Reshaping a nanobody against a DUF6894 protein from Aureimonas

The target is a DUF6894 domain-containing protein from Aureimonas, possibly a single domain of it, with this sequence: MRYYFNQIKGDGVVLDHEGSEHPDLAAALTEAVDAAREIMAVAVRSGWDISHEAFEVLDETHQVLARVPFSTVLSQREPSTKL

The starting binder is a nanobody (VHH) of 126 residues: QVQLVESGGGPVEAGGSLRLSCAASGRDFDRYDVAWFRQAPGKEREFLSVLAYDGTAKSIADSVKGRFTMSRDPAKITVYLQMNGLKPEDTAVYYCAAESADGILVFGNPKSYDDWGQGTQVTVSS

Structure prediction before any mutation:
Amino acid sequence: MRYYFNQIKGDGVVLDHEGSEHPDLAAALTEAVDAAREIMAVAVRSGWDISHEAFEVLDETHQVLARVPFSTVLSQREPSTKL
Amino acid sequence: QVQLVESGGGPVEAGGSLRLSCAASGRDFDRYDVAWFRQAPGKEREFLSVLAYDGTAKSIADSVKGRFTMSRDPAKITVYLQMNGLKPEDTAVYYCAAESADGILVFGNPKSYDDWGQGTQVTVSS
Repeated sequence: MRYYFNQIKGDGVVLDHEGSEHPDLAAALTEAVDAAREIMAVAVRSGWDISHEAFEVLDETHQVLARVPFSTVLSQREPSTKL
Repeated sequence: QVQLVESGGGPVEAGGSLRLSCAASGRDFDRYDVAWFRQAPGKEREFLSVLAYDGTAKSIADSVKGRFTMSRDPAKITVYLQMNGLKPEDTAVYYCAAESADGILVFGNPKSYDDWGQGTQVTVSS
């Protein structure tokens, strides 16, 4: 199926006009996470924090299926619990 | 997290209309994505509609497209589901659900939502 990855910036949207083929939504979400990490890496090198941005993943009818906040793609460690 | 209370359900004749409300209590509800689901007897919870907290995204299930409309009040503390052209197959318990914008949200998956209301019964007679 074809999925579209729109980038939600605080005051605007960057539309994905072409989309990309993925076997299912889980595969599309994996790509969205990877793409967000790559975009954030470029931004960090230029001194920008864009963790407030997100991807919206859409289907071929342009209905939104999921949202992937950029803040979630970097935080892979659970909070520590102190005793 | 937020506490959610649905209201506005009840009996209605086929072809009729109802407006459901989802009232939230808790801090920062204006930063939550809100969805409507329903569950008919013996069926799995069915996704109906979602509205993103900032208005940038909305989605609606094909089964109710053109009949149901989701909206949010200007203060963003109440969410509505306007249901028109009701049919007997719309009979179900209707739930609102909410998830903070900080998490990955698969809009149609009930497991993506941490906060749920108790549900309101809608019964459509022929």

The site centres on a target strand running from L65 to P69, together with the preceding loop residues Q63 and V64 and the nearby strand residue E56. Residues are numbered sequentially along each chain, without an antibody numbering scheme. All structures and binding changes here come from a structure prediction model and its rating of the interface, with nothing measured at the bench.

In the starting complex, the binder's D33 (CDR1) and D54 (CDR2) form salt bridges with target R67, and binder Y53 packs against the same arginine. Also in CDR2, T56 hydrogen bonds to target E56, A57 rests on target V64, and S59 hydrogen bonds to target Q63, as does the backbone of framework residue I60. In CDR3, I104 packs on target V68 and F107 on target V64, L65 and R67. Binder L105 and F107 also form main-chain hydrogen bonds with target R67 and L65, respectively.

Each variant carries a substitution in the binder and is compared with the template, meaning the best design up to that point. The starting nanobody is the first template.

T56→S, in CDR2, leaves the modelled interaction about as strong as before. Threonine hydrogen bonds to target E56, whereas serine, which keeps the hydroxyl but lacks the methyl group, only grazes target E56 and R67. That hydrogen bond therefore seems to contribute little. The template is unchanged.

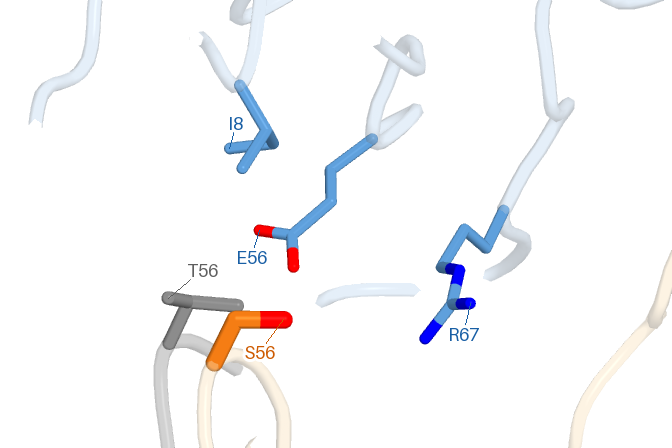
T56→S near target I8, E56 and R67, with the old side chain in gray, the new one in orange and target residues in blue. Here and below, any dashes link polar atoms that lie close in one sampled model; the text goes by what most predictions agree on, which may be fewer bonds.

With I104→D, in CDR3, predicted affinity falls. Isoleucine packs against target V68, but the aspartate variant cannot be placed on the target with confidence, so there are no new contacts to interpret. A plausible reason is that a charged group is costly to strip of water and gains little beside a valine. I104 stays.

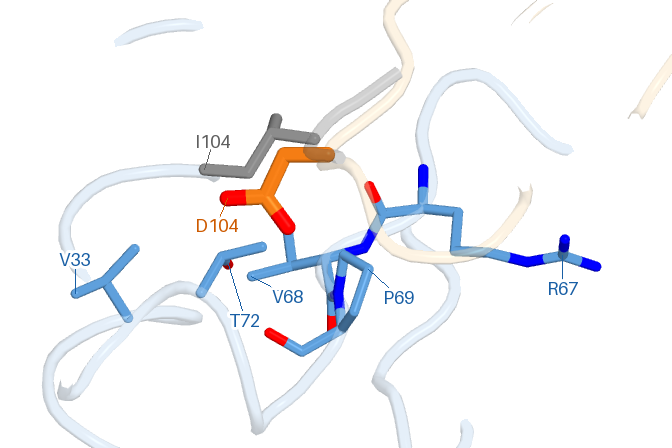
I104→D laid onto the earlier design's pose, with target V33, R67, V68, P69 and T72.

A52→M, in CDR2, makes the modelled interaction stronger. Alanine hardly reaches target R67, while the longer, flexible methionine packs against it, probably filling space that was empty. The surroundings shift too: binder K58 gains a salt bridge with target E56 and binder F107 gains contact with target A66, while the T56 hydrogen bond and the packing of A57 disappear. This variant becomes the template.

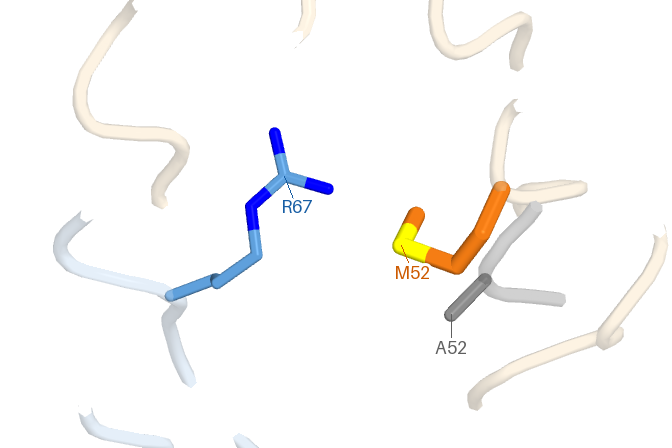
A52→M beside target R67.

L105→G, in CDR3, is superior by the score. Leucine and glycine make the same main-chain hydrogen bond with target R67, so the contacts do not explain the gain. Glycine can adopt backbone angles that other residues find difficult, and it may let the loop settle more easily along the target strand. The template now carries A52→M + L105→G.

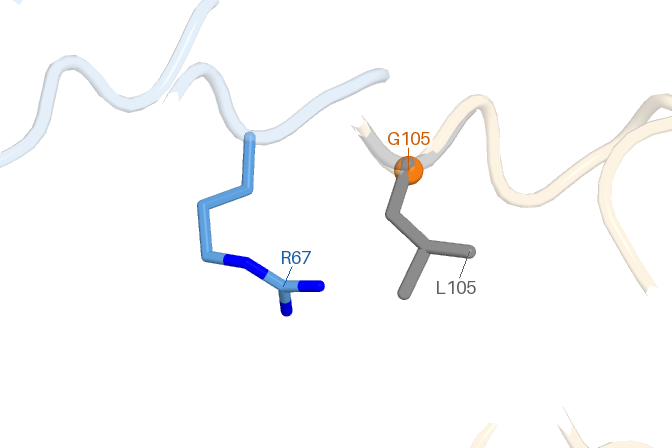
L105→G beside target R67.

Predicted affinity rises with K58→G, in CDR2. In the current template the lysine only brushes target V64, and its earlier salt bridge is no longer evident. Glycine itself lies just within reach of target Q63 and V64, but its neighbour, binder S59, gains a main-chain hydrogen bond with V64. The likely benefit is a backbone free to line up with the target. K58→G joins the template.

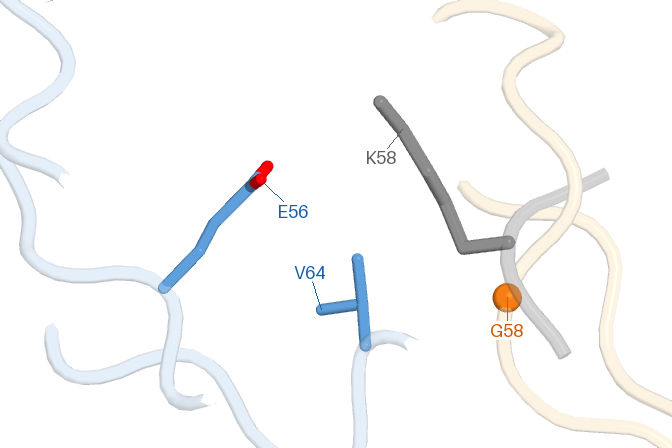
K58→G with target E56 and V64.

D33→L, in CDR1, weakens the modelled interaction sharply. Aspartate forms a salt bridge with target R67; leucine, similar in shape but uncharged, scarcely contacts it. Binder Y53 picks up a hydrogen bond to R67, but binder S59 loses its main-chain bond to target V64. Binder I104, which in this template also reaches target T72, loses that contact. The missing charge is the most likely cause, and D33 is retained.

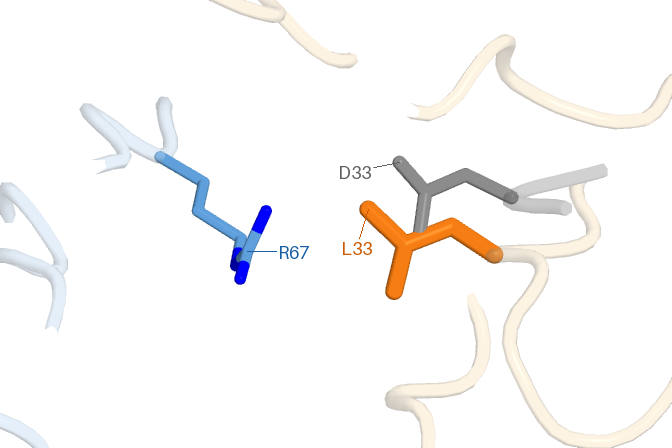
D33→L facing target R67.

M52→F is inferior by the score. In this template methionine packs against target V64, and phenylalanine does so too, but the main-chain bond between binder S59 and V64 is lost. A rigid ring may hold the two backbones apart where a flexible chain can fit between them. The template keeps M52.

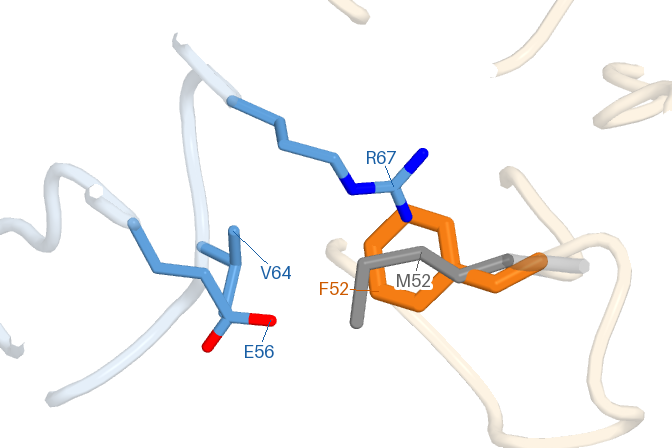
M52→F among target E56, V64 and R67.

With D33→A, predicted affinity drops steeply. The salt bridge to target R67 goes, and alanine makes no consistent contact with the target. Binder I104 also trades its contact with target T72 for one with target L29. Since a small and a large uncharged residue both do badly at position 33, the carboxylate appears to matter more than side-chain size. D33 again stays.

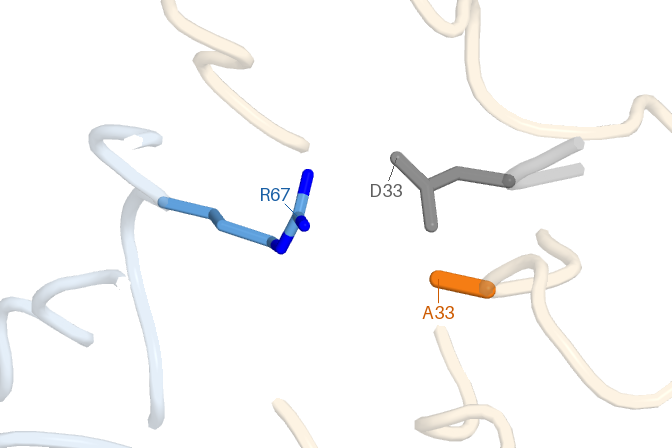
D33→A facing target R67.

The modelled interaction becomes much weaker with I104→Q. Isoleucine here packs against target V68, T72 and L83. Glutamine keeps V68 and T72, and even hydrogen bonds to T72, but no longer packs on L83. Taken with the aspartate result, this suggests a patch that prefers a nonpolar side chain, where an added hydrogen bond does not repay the cost of burying a polar group. The substitution is not kept.

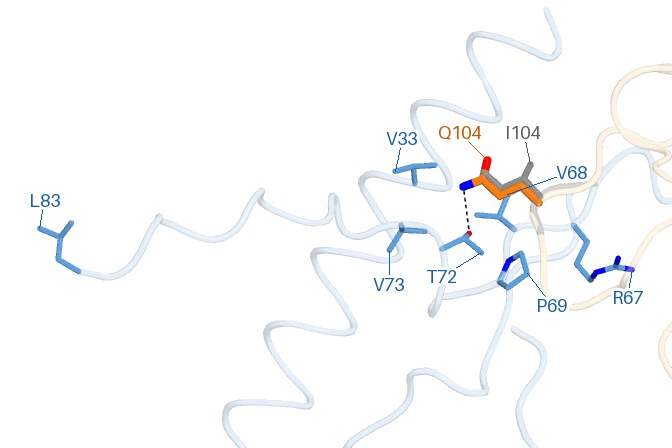
I104→Q with target V33, R67, V68, P69, T72, V73 and L83.

F107→I, in CDR3, is far inferior by the score. The phenylalanine lies across target V64, L65, A66 and R67. Isoleucine preserves the main-chain bond to L65 and the packing on V64 and L65, but lets go of A66 and R67, and binder I104 leaves target T72. New contacts do not make up for this: binder D54 meets target I8, while binder A101 and the backbone of S100 engage target R67. Hydrophobicity alone seems insufficient, and the flat ring's reach probably matters. F107 remains.

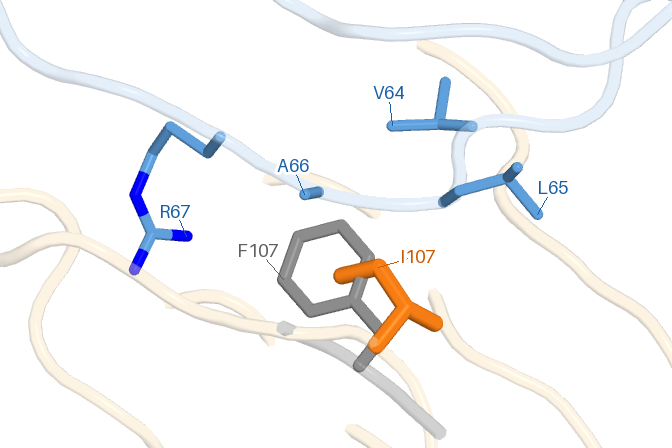
F107→I along target V64, L65, A66 and R67.

Predicted affinity falls a long way with M52→Y. Methionine's packing on target V64 gives way to a tyrosine that hydrogen bonds to target E56 and packs on target R67. Meanwhile binder S59 loses its hold on target Q63 and V64, and the backbone of binder I60 loses its bond to Q63. As with phenylalanine, the ring appears to disturb the neighbouring backbone contacts, here more extensively. Methionine is kept.

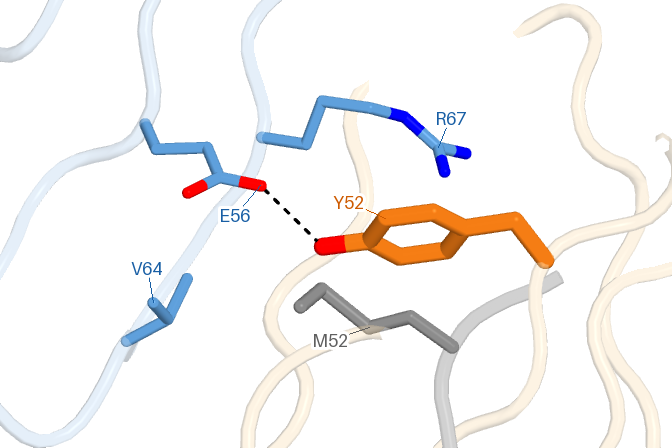
M52→Y among target E56, V64 and R67.

S100→R, in CDR3, makes no appreciable difference to the modelled interaction. Serine has no lasting contact with the target, and arginine only skims target R67. The position probably lies far enough from the interface for a long, charged side chain to stay in solvent. The template keeps S100.

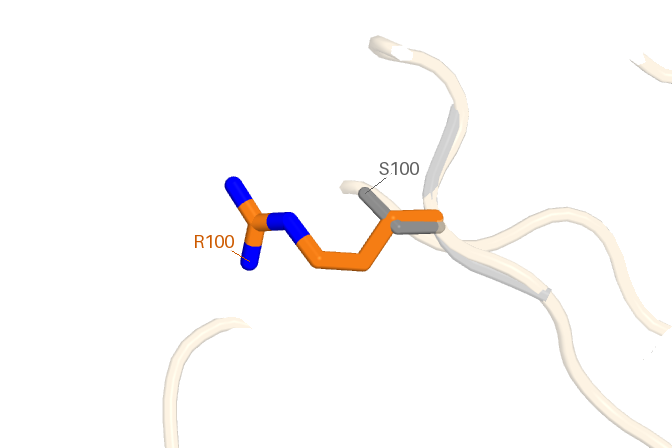
S100→R, with no target residue close enough to be drawn.

G105→L, which restores the original residue, makes the modelled interaction far weaker. Glycine makes the main-chain bond to target R67, while the leucine variant yields no reliable binding pose. The result agrees in direction with the earlier gain from glycine. However, leucine allowed that bond in earlier templates, which had K58, so its cost may depend on the rest of the binder. G105 stays.

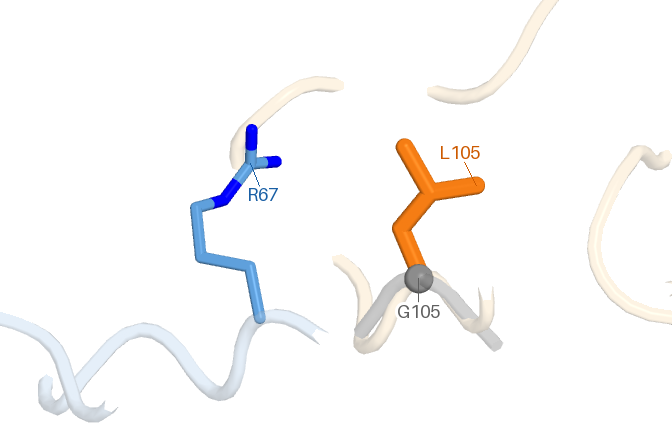
G105→L beside target R67.

With G58→P, predicted affinity declines. Glycine has only a slight contact with target Q63 and V64, whereas proline packs on V64 and makes its own main-chain bond to it. In exchange, binder M52 and S59 lose their contacts with V64. S59 also switches from packing on Q63 to hydrogen bonding with it, and the backbone of binder G103 gains a bond to target R67. Glycine thus outperforms both lysine and proline, plausibly because its flexibility lets its neighbours sit well, and it is retained.

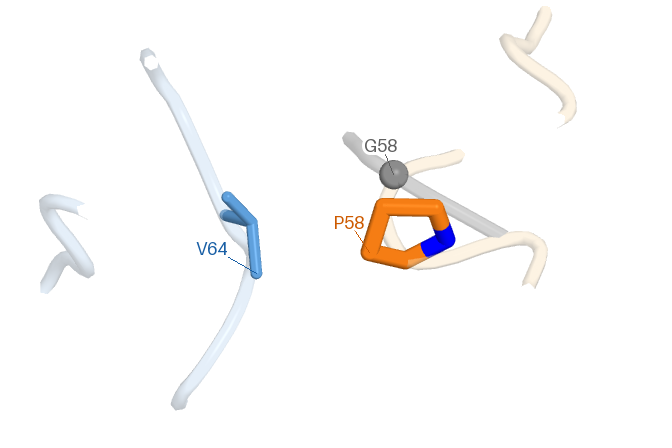
G58→P beside target V64.

G103→K, in CDR3, is roughly level with the template by the score. Both residues sit at the fringe of target R67, P69 and T72, so the lysine presumably extends into solvent. Binder I104 loses its packing on T72, which suggests that this contact alone is not decisive. The template does not change.

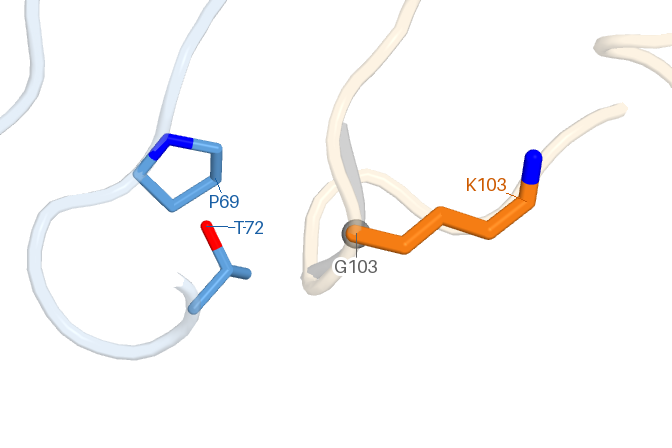
G103→K near target P69 and T72.

F107→W lowers predicted affinity greatly. Phenylalanine covers target V64 through R67 and bonds to the backbone of L65, but no dependable pose emerges for tryptophan. The larger ring may simply not fit, although without a pose this is conjecture. With isoleucine also disfavoured, the position appears selective for size and shape. F107 is kept.

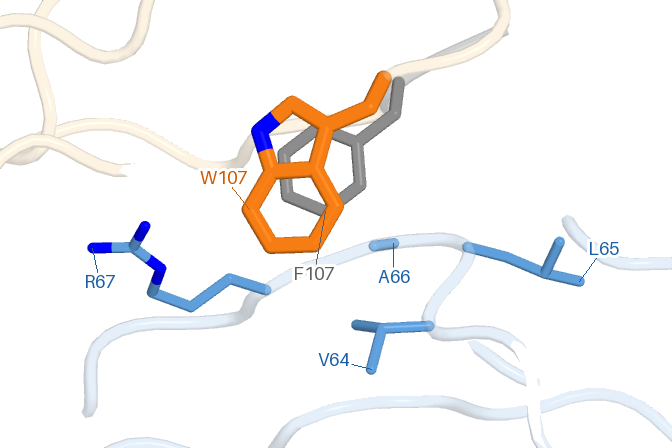
F107→W with target V64, L65, A66 and R67.

The modelled interaction weakens greatly with Y53→R, in CDR2. Tyrosine packs against target R67, a natural pairing of an aromatic ring with an arginine. The substitution instead places a positive charge next to R67, and repulsion is the likely result. Binder F107 also loses its packing on R67, and binder I104 its packing on target T72. Y53 stays.

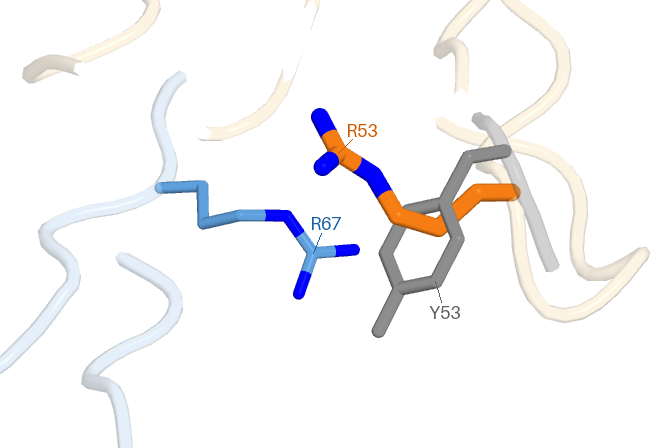
Y53→R beside target R67.

The best design overall carries A52→M + K58→G + L105→G. It is far superior to the starting nanobody by the score, and its interface is predicted with confidence. Its sequence is: QVQLVESGGGPVEAGGSLRLSCAASGRDFDRYDVAWFRQAPGKEREFLSVLMYDGTAGSIADSVKGRFTMSRDPAKITVYLQMNGLKPEDTAVYYCAAESADGIGVFGNPKSYDDWGQGTQVTVSS

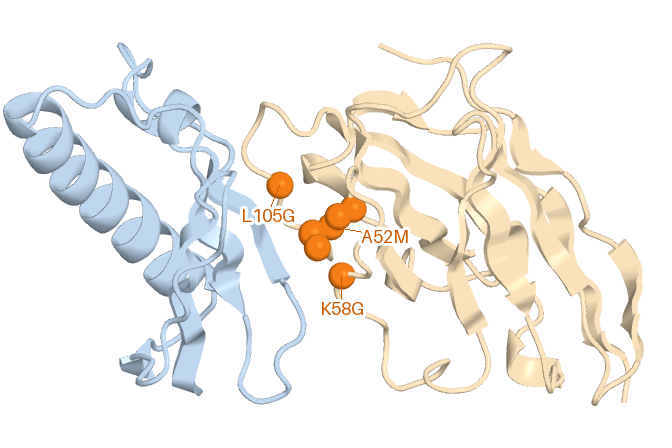
The whole final complex, with the target in pale blue, the binder in pale orange and the side chains that differ from the start as orange spheres.

For this target, the predictions favor a binder organised around target R67, with an aspartate at binder position 33 to pair with its charge and a tyrosine at 53 to pack against it. They favor phenylalanine at binder position 107, lying along target V64 to R67, and a nonpolar isoleucine at 104, against target V68, T72 and L83. At binder position 52 they prefer a flexible methionine, resting on target V64, to alanine or an aromatic ring.

The predictions also favor backbone hydrogen bonding, from binder I60, S59, F107 and G105 to target Q63, V64, L65 and R67, respectively. Glycines at binder positions 58 and 105 appear to help this arrangement, while positions 56, 100 and 103 tolerate the substitutions tried. The changes to avoid in the binder, on this computed evidence, are removing the charge at 33, adding a positive charge at 53, making 104 polar, shrinking or enlarging the side chain at 107, and putting a ring at 52, proline at 58 or leucine at 105.